The target is a probable TetR-family transcriptional regulator from Flavobacterium, possibly a single domain of it.

Target sequence: MKTKVSSRQQEIIEISGKILLEKGIKGLTTKALAAEMNFSESAIYRHFPSKEAILELLLNELYFSMSERLHALVNQDLHAKTNLELLFDSQFTFFSKNPHFVIAILSEGLIDESPSIQTIMLQLIQMKTGIIRQIIERGKAKNEINITIETDALIHIVISTFRMQMFKWKLAHFEFNNVEEGNKIMKTVLQLIEIKK

Starting nanobody, numbered sequentially rather than by an antibody scheme: QWQLVESGGGLVQAGGSLRLSCTASGFTFSIPQMGWYRQTAGNEREWVAFITSSGLAFYADSVKGRFTISRDNAKNTVYLQMNSLKPEDTAVYYCAAVALDRSSPFSVKTYWGQGTPVTVSS

In silico complex, binder last:
């Protein structure tokens, strides 16, 4: 599934990312966006009447780009462990280039208050879960992953490992090499679930 | 009980236009996203477009520039204006509403209409 944002929408995504990195989720406002773009508040308000609308644009762009990128990584010819390693390497690499999305995803306050943001966040989780499930079930069918470990538990473990790593990276102000450190911990986790031959 | 009722499908010549509509009724909760999917025989449903409650619209590459989605929140109605229609646009078009699953926390659910057929003849 693909989408293309307008060049105006792309500009808003980029400037919103700058605001998130500099001022956090609380700083992301229509007023701040207008100031950064040298527009009046009323000009921005016409398209983005709230922080919720700005976040809707950011999170839907994330969903479409991530969905396309991750579905293209599914490869039935790879060992399931290798396929998952490539998927998480792609995730760590993407977020290392786009840390503002980590701030948006981990901003719990607005998630609790907005059915629209909650819906987008759950769609992201379900999309990732579905792709990981496909790889794990294929790996079990090929005797590459221990069939005695429940699939939902494996999914929970790898997603929680990824999320905890992103959280630590954010708390460290994105100042360590999360691609190296994230791949290191994920490789360890995936070794634990692999069938030994 | 909830309903999604589509209308506006039919037969049209290539290059022509149709306007689909879908009204949501009987929902006791907000619907953050409404949109359209389409399906040809023997294939999976293909996403076409959706629109959020704030009016942000998103399109599949195959229809961008030709289709326009819009929404009237007061009427819980979504519209798809389909211009410059091509024979490959022939499909059954399904209205979709996406919201939090009230019966299963921590998930979203897609609510589907019955579909309205669109045929584009060459």
């Amino acid at each position: 599934m693909k989408t293309k944002v307008s060049s105006r929408q792309q500009e808003i995504i980029e400037i919103s990312g700058k605001i998130l990195l500099e001022k956090g989720i609380k700083g992301l406002t229509t007023k701040a966006l207008a100031a950064e773009m040298n527009f009046s508040e009323s000009a921005i308000y016409r398209h983005f009447p709230s922080k919720e609308a700005i976040l809707e644009l950011l999170l839907n762009e994330l969903y479409f780009s991530m969905s396309e990128r991750l579905h293209a990584l599914v490869n039935q010819d790879l060992h399931a462990k290798t396929n998952l390693e490539l998927l998480f390497d792609s995730q760590f690499t993407f977020f290392s280039k786009n840390p503002h999305f980590v701030i948006a995803i981990l901003s719990e306050g607005l998630i609790d208050e907005s059915p629209s943001i909650q819906t987008i966040m759950l769609q992201l989780i379900q999309m990732k879960t579905g792709i990981i499930r496909q790889i794990i079930e294929r790996g079990k069918a090929k005797n590459e992953i221990n069939i005695t470990i429940e699939t939902d538990a494996l999914i929970h473990i790898v997603i929680s490992t990824f999320r905890m790593q992103m959280f630590k990276w954010k708390l460290a102000h994105f100042e360590f090499n999360n691609v190296e450190e994230g791949n290191k911990i994920m490789k360890t986790v995936l070794q634990l679930i692999e069938i030994k031959k | 009980q909830w309903q999604l009722v589509e209308s506006g499908g039919g037969l049209v010549q290539a290059g022509g236009s149709l306007r689909l509509s879908c009204t949501a009724s009987g929902f006791t909760f907000s619907i953050p996203q409404m949109g359209w999917y389409r399906q040809t025989a023997g294939n999976e449903r293909e996403w076409v477009a959706f629109i959020t409650s704030s009016g942000l619209a998103f399109y599949a590459d195959s229809v961008k520039g030709r289709f326009t989605i819009s929404r009237d929140n007061a009427k819980n109605t979504v519209y798809l204006q389909m211009n410059s229609l091509k024979p490959e646009d022939t499909a059954v078009y399904y209205c979709a509403a996406v919201a939090l699953d009230r019966s299963s926390p921590f998930s979203v659910k897609t609510y589907w209409g019955q579909g309205t057929p669109v045929t584009v003849s060459s």

All structures and effects on binding here are a model's predictions, not measurements.

The first mutant changes the binder's Pro32 to Ala, Ser53 to Thr and Val108 to Lys. Pro32, in CDR1, rests on target Pro115, Ser116 and Thr119, while Ser53, in CDR2, has no consistent partner. Val108, in CDR3, lies against target Thr119, Leu122 and Gln123. Predicted binding is far worse, and no reliable complex emerges. A charge beside Leu122 may be costly, but the three effects cannot be separated.

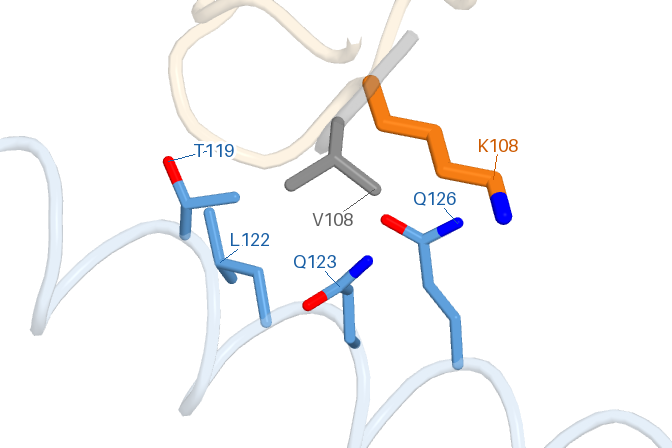
Val108 to Lys is overlaid on the earlier pose, with the old side chain gray, the new one orange, and target Thr119, Leu122, Gln123 and Gln126 blue. Only one of the repeated predictions is pictured each time, with dashes for its possible hydrogen bonds; the text counts only contacts that most of the models share.

Again from the starting design come Phe50 to Ser and Leu56 to Lys in CDR2, with Leu100 to Arg in CDR3. Phe50 contacts target Asn60 and Phe64, Leu56 meets target Phe48, Glu56 and Leu57, and Leu100 touches target Gln118. The combination is predicted to be strongly deleterious. The binder cannot be placed with confidence, plausibly because hydrophobic contact residues have become polar or charged.

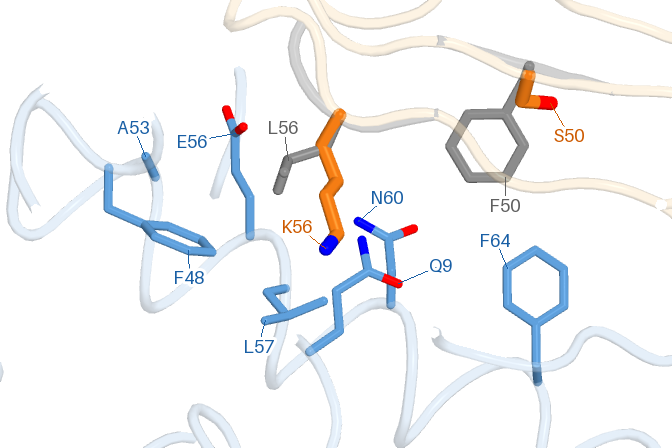
Leu56 to Lys and Phe50 to Ser are overlaid on the earlier pose near target Phe48, Glu56, Leu57, Asn60 and Phe64.

Pro32 to Thr alters only the binder residue lying on target Pro115, Ser116 and Thr119. This mutant is predicted to bind worse, with an uncertain orientation. Proline may offer both a compact surface and a backbone restraint that threonine lacks.

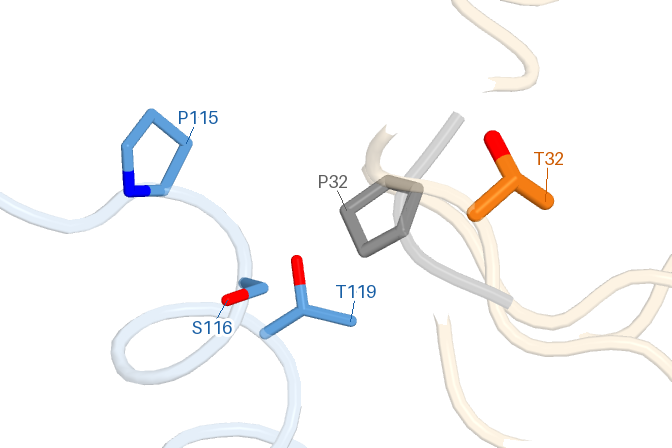
Pro32 to Thr is shown beside target Pro115, Ser116 and Thr119.

Leu56 to Arg puts a positive charge where the binder meets target Phe48, Glu56 and Leu57. The prediction is for much worse binding, with no dependable geometry. Although the glutamate could in principle pair with arginine, nonpolar packing seems to matter more here.

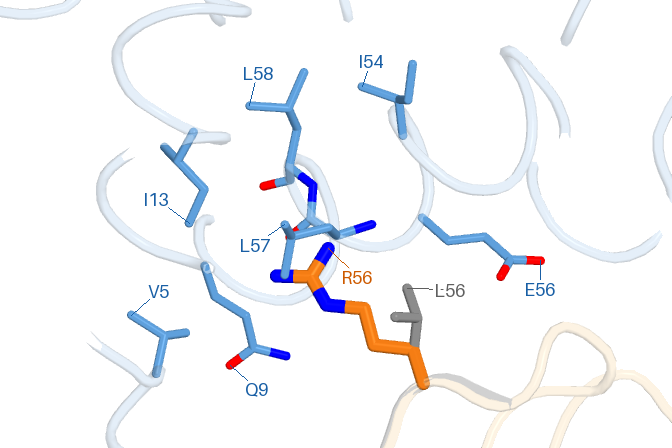
Leu56 to Arg is superimposed on the earlier pose near target Gln9, Glu56 and Leu57.

Pro32 to Phe offers an aromatic ring to the proline's target partners, Pro115, Ser116 and Thr119. The substitution is predicted to be deleterious and leaves the contacts undefined. Since polar and bulky nonpolar replacements both lose ground, proline's particular shape probably counts.

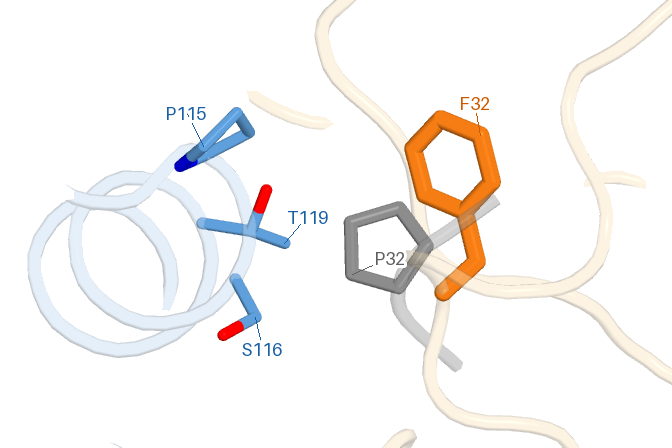
Pro32 to Phe appears with target Pro115, Ser116 and Thr119.

Leu100 to Ile moves the branch point of the CDR3 side chain touching target Gln118. This mutant is predicted to bind better and becomes the incumbent, the design on which further substitutions are made. Ile100 keeps Gln118 and also reaches target Leu122, a helical turn along, which suggests a closer fit. Elsewhere, binder Trp47 gains contact with target Lys4, while binder Lys64 loses its hydrogen bond to that residue's backbone.

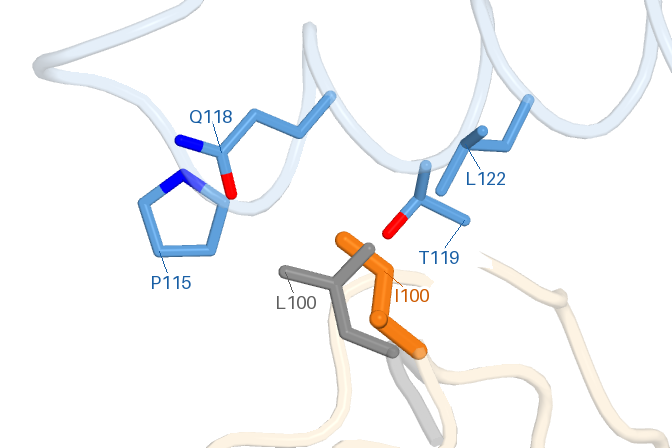
Leu100 to Ile is shown with target Pro115, Gln118, Thr119 and Leu122.

Further along CDR3, Phe106 to Tyr is paired with Ser107 to Arg. Phe106 leans on target Leu122, and Ser107 only grazes target Leu122 and Gln126. The pair is predicted to be neutral and is not kept. Both new side chains merely brush those two residues, so their polar groups probably find little to do.

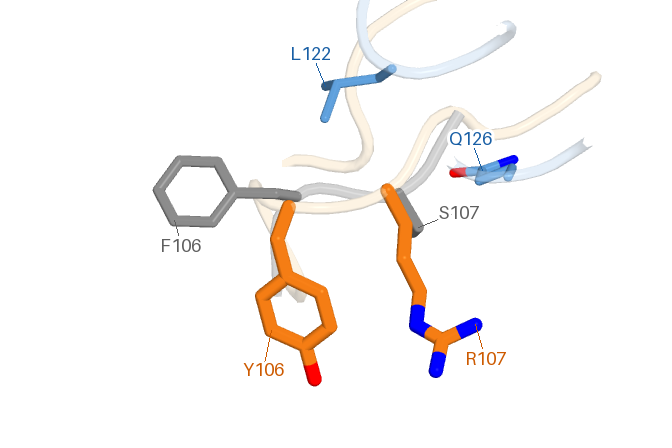
Phe106 to Tyr and Ser107 to Arg appear beside target Leu122 and Gln126.

The next mutant combines Thr52 to Trp in CDR2 with Ser103 to Ala and Ser107 to Pro in CDR3. Thr52 touches and hydrogen-bonds to target Glu56, Ser103 has no lasting contact, and Ser107 skims target Leu122 and Gln126. Predicted binding improves, and all three substitutions carry forward. Trp52 hydrogen-bonds to target Asn60 and reaches across to target Ser116, Thr119 and Ile120. Pro107 settles on target Leu122, while Ala103 stays unengaged. Binder Phe58 gains target Lys4, but binder Gln33 loses its hydrogen bond to target Gln123, and binder Phe50 leaves Asn60. An indole bridging two helical segments is an attractive explanation, though proline could also help by stiffening CDR3.

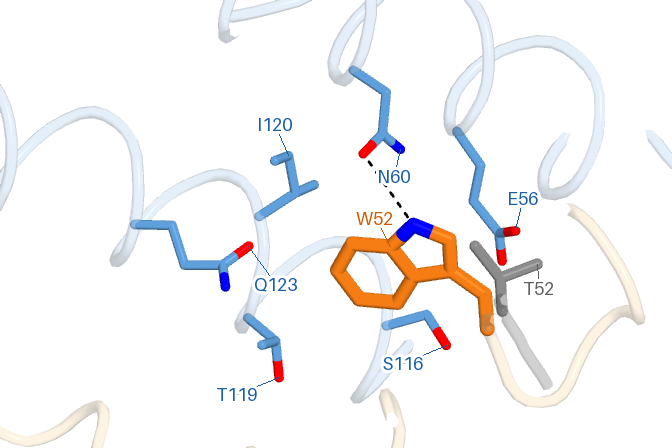
Thr52 to Trp is shown among target Glu56, Asn60, Ser116, Thr119, Ile120 and Gln123.

Ser30 to Ala, in CDR1, comes with Val108 to Ile. Ser30 just reaches target Pro115, while Val108 now contacts target Leu122, Gln123 and Gln126, with a backbone hydrogen bond to the last. Together they are predicted to be beneficial, giving a new incumbent. Ala30 has no regular partner, and Ile108 covers target Thr119, Leu122 and Gln123 without the Gln126 bond. Binder Gln33 recovers its bond to Gln123, and binder Phe106 gains packing against target Leu122 and Ile125. The extra carbon at 108 may fill the helix surface better, though it is not tested alone.

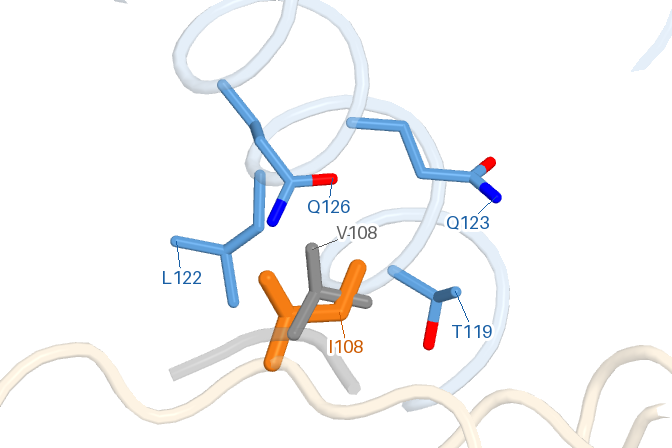
Val108 to Ile appears against target Thr119, Leu122, Gln123 and Gln126.

Ser54 to Gly removes the side chain of a CDR2 residue that hydrogen-bonds to target Glu56. The mutant is predicted to bind far worse, and its placement becomes unreliable. Losing the hydroxyl's bond to the carboxylate is a likely cause, and glycine may also loosen the loop.

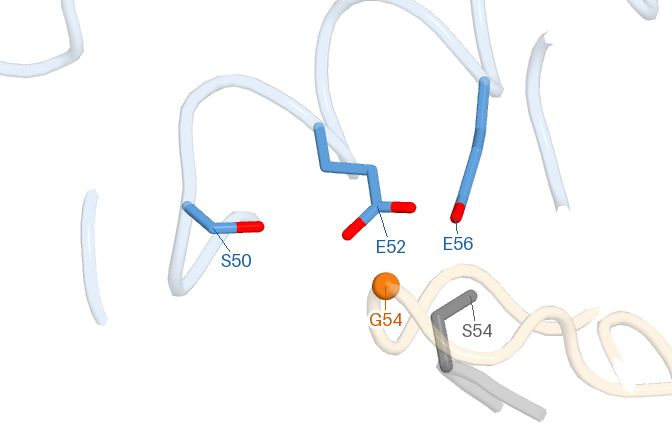
Ser54 to Gly is shown near target Ser50, Glu52 and Glu56.

Phe106 to Val shrinks a binder side chain that now lies on target Leu122, Ile125 and Gln126. Predicted binding is about the same, and the incumbent stays. Val106 makes no persistent contact, and binder Phe58 loses target Lys4. The aromatic ring apparently contributes less than its contacts suggest.

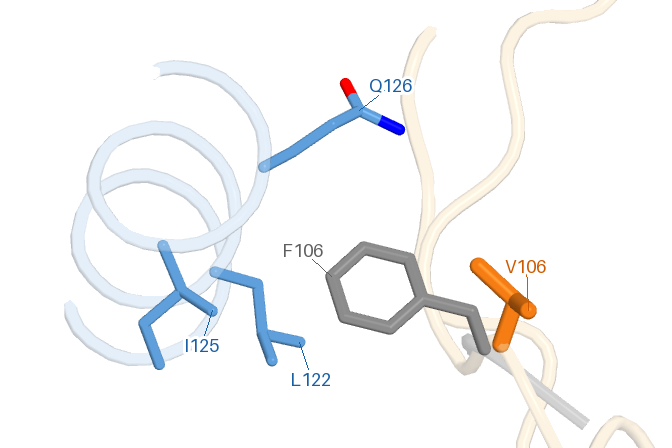
Phe106 to Val appears with target Leu122, Ile125 and Gln126.

Leu56 to Tyr and Phe106 to His follow together. The leucine sits against target Glu56 and Leu57, the phenylalanine against target Leu122, Ile125 and Gln126. This pairing is predicted to be highly deleterious and yields no trustworthy arrangement. Because position 106 tolerates other residues, suspicion falls on Tyr56, perhaps too bulky or polar for the leucine's place.

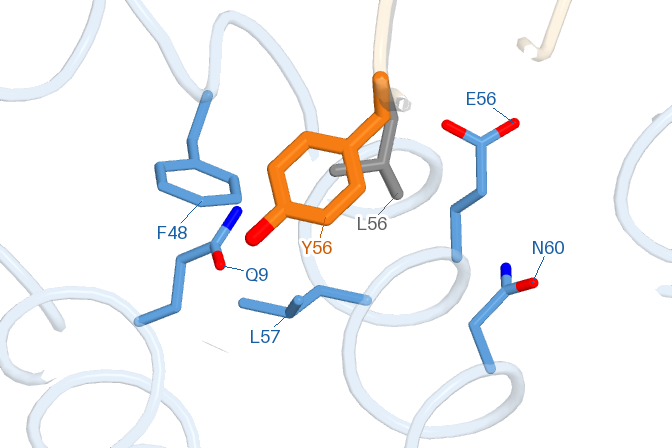
Leu56 to Tyr is laid over the earlier pose near target Phe48, Glu56, Leu57 and Asn60.

Trp52 to Lys and Ser54 to Arg bring positive charges into CDR2. Trp52 spans target Glu56, Asn60, Ser116, Thr119 and Ile120, and Ser54 bonds to Glu56. Binding is predicted to be much worse, with no clear docking geometry. A nearby acid probably cannot repay two flexible cations for the loss of a broad ring and a short hydrogen-bond donor.

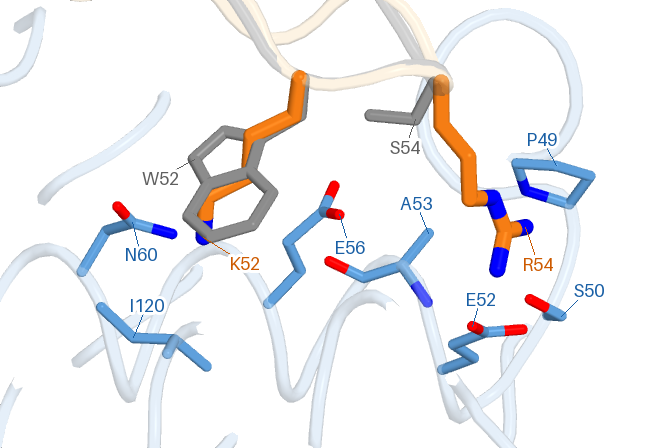
Trp52 to Lys and Ser54 to Arg are overlaid on the earlier pose near target Glu52, Glu56, Asn60 and Ile120.

Trp52 to Tyr accompanies two reversions, Ile100 to Leu and Ile108 to Val. Trp52 bridges the target's Asn60 and Thr119 helices, Ile100 touches target Gln118, and Ile108 covers target Thr119, Leu122 and Gln123. The mutant is predicted to bind far worse. Tyr52 retains target Glu56, Ile120 and the Asn60 hydrogen bond but misses Ser116 and Thr119. Leu100 moves to Thr119, and Val108 keeps its partners. The whole binder shifts, its Trp47 and Phe58 trading target Lys4 for Thr3, and Trp47 leaving target Phe64. The smaller ring may bridge less well, but the reversions could share the blame.

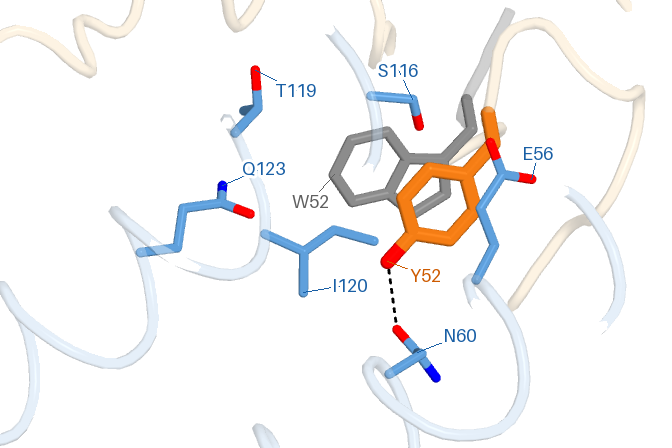
Trp52 to Tyr is shown among target Glu56, Asn60, Ser116, Thr119 and Ile120.

Pro32 to Leu, Trp52 to Thr and Ile108 to Val alter all three binder loops where they converge on target Thr119 and its neighbours. A large deterioration in binding is predicted, and no contacts can be assigned securely. That fits the earlier sensitivity of Pro32, although two substitutions from improved mutants are also undone.

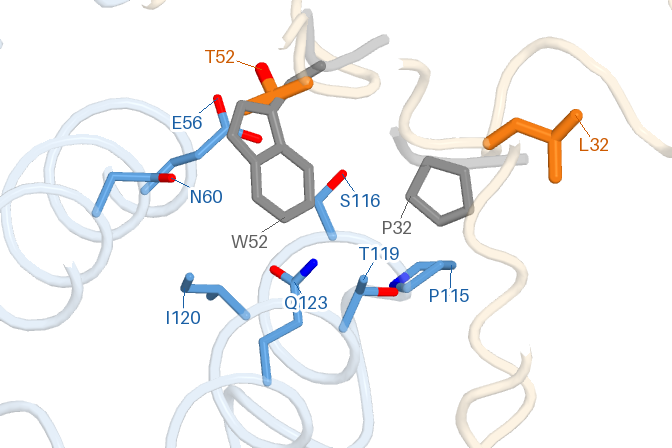
Trp52 to Thr and Pro32 to Leu are superimposed on the earlier pose near target Asn60, Pro115, Ser116 and Thr119.

Leu56 to Lys changes the binder's contact with target Glu56 and Leu57, while Ile108 to Phe enlarges the residue on target Thr119, Leu122 and Gln123. The two are predicted to be severely deleterious, leaving the complex ill defined. Lysine may suffice to explain this, given arginine's effect at 56, so Phe108 cannot be judged separately.

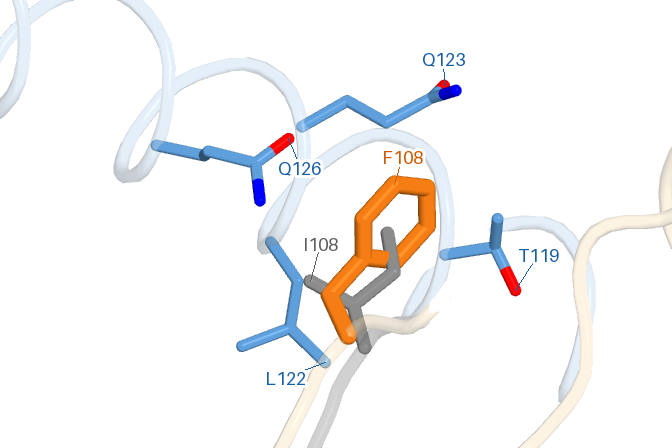
Ile108 to Phe is laid over the earlier pose beside target Thr119, Leu122, Gln123 and Gln126.

Phe58 to Trp, in CDR2, is combined with Ile108 to Val. Phe58 contacts target Lys4, Asn60 and Phe64, and Ile108 contacts target Thr119, Leu122 and Gln123. Much worse binding is predicted. Trp58 loses Lys4, and Val108 holds only Leu122. Binder Trp47 also leaves Lys4, the salt bridge from binder Asp61 to that lysine breaks, and binder Phe106 leaves Leu122. A new hydrogen bond from binder Ser53 to target Ser116 does not compensate. The larger ring may disturb the framework contacts while valine thins the CDR3 packing.

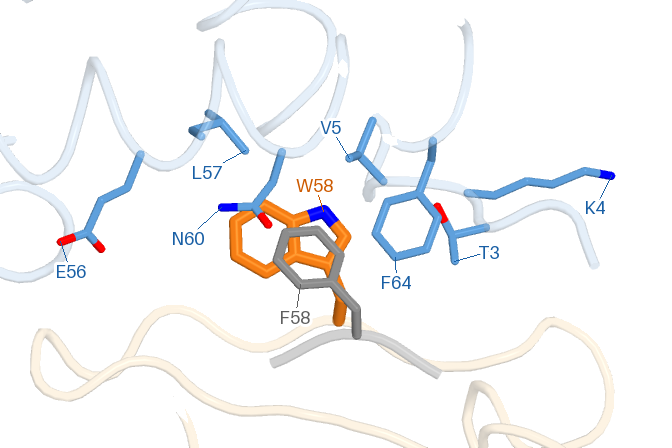
Phe58 to Trp appears with target Lys4, Leu57, Asn60 and Phe64.

The best design is therefore the incumbent carrying Ser30 to Ala, Thr52 to Trp, Leu100 to Ile, Ser103 to Ala, Ser107 to Pro and Val108 to Ile. It is predicted to bind far better than the start, with moderate confidence in the modelled interface.

Its sequence: QWQLVESGGGLVQAGGSLRLSCTASGFTFAIPQMGWYRQTAGNEREWVAFIWSSGLAFYADSVKGRFTISRDNAKNTVYLQMNSLKPEDTAVYYCAAVAIDRASPFPIKTYWGQGTPVTVSS

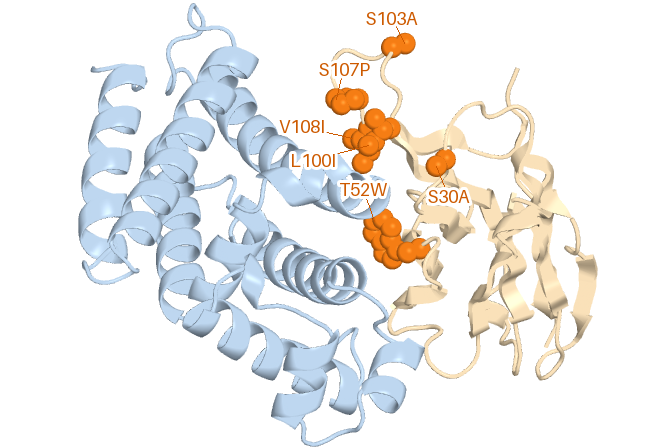
The final complex has the target pale blue, the binder pale orange, and the side chains that differ from the start as orange spheres.

The predictions favor a binder that lays closely fitting nonpolar side chains along the target's Pro115 to Gln126 helix: proline at 32, isoleucine at 100 and 108, and perhaps proline at 107. Tryptophan at 52 links that helix to target Asn60. Among the retained substitutions, only Ile100 shows a predicted benefit in isolation.

Around target Glu56 and Leu57, the preference is for a small hydrogen-bond donor at binder position 54 and leucine at 56. Binder Trp47, Phe50 and Phe58 gather on target Phe64, binder Asp61 pairs with target Lys2 and Lys4, and binder Gln33 bonds to target Gln123, though none is varied alone. Position 106 appears permissive. The predictions argue against replacing Pro32, stripping Ser54, or putting positive charges into CDR2 merely because a target glutamate lies nearby, and more tentatively against shrinking Trp52 or enlarging Leu56 or Phe58.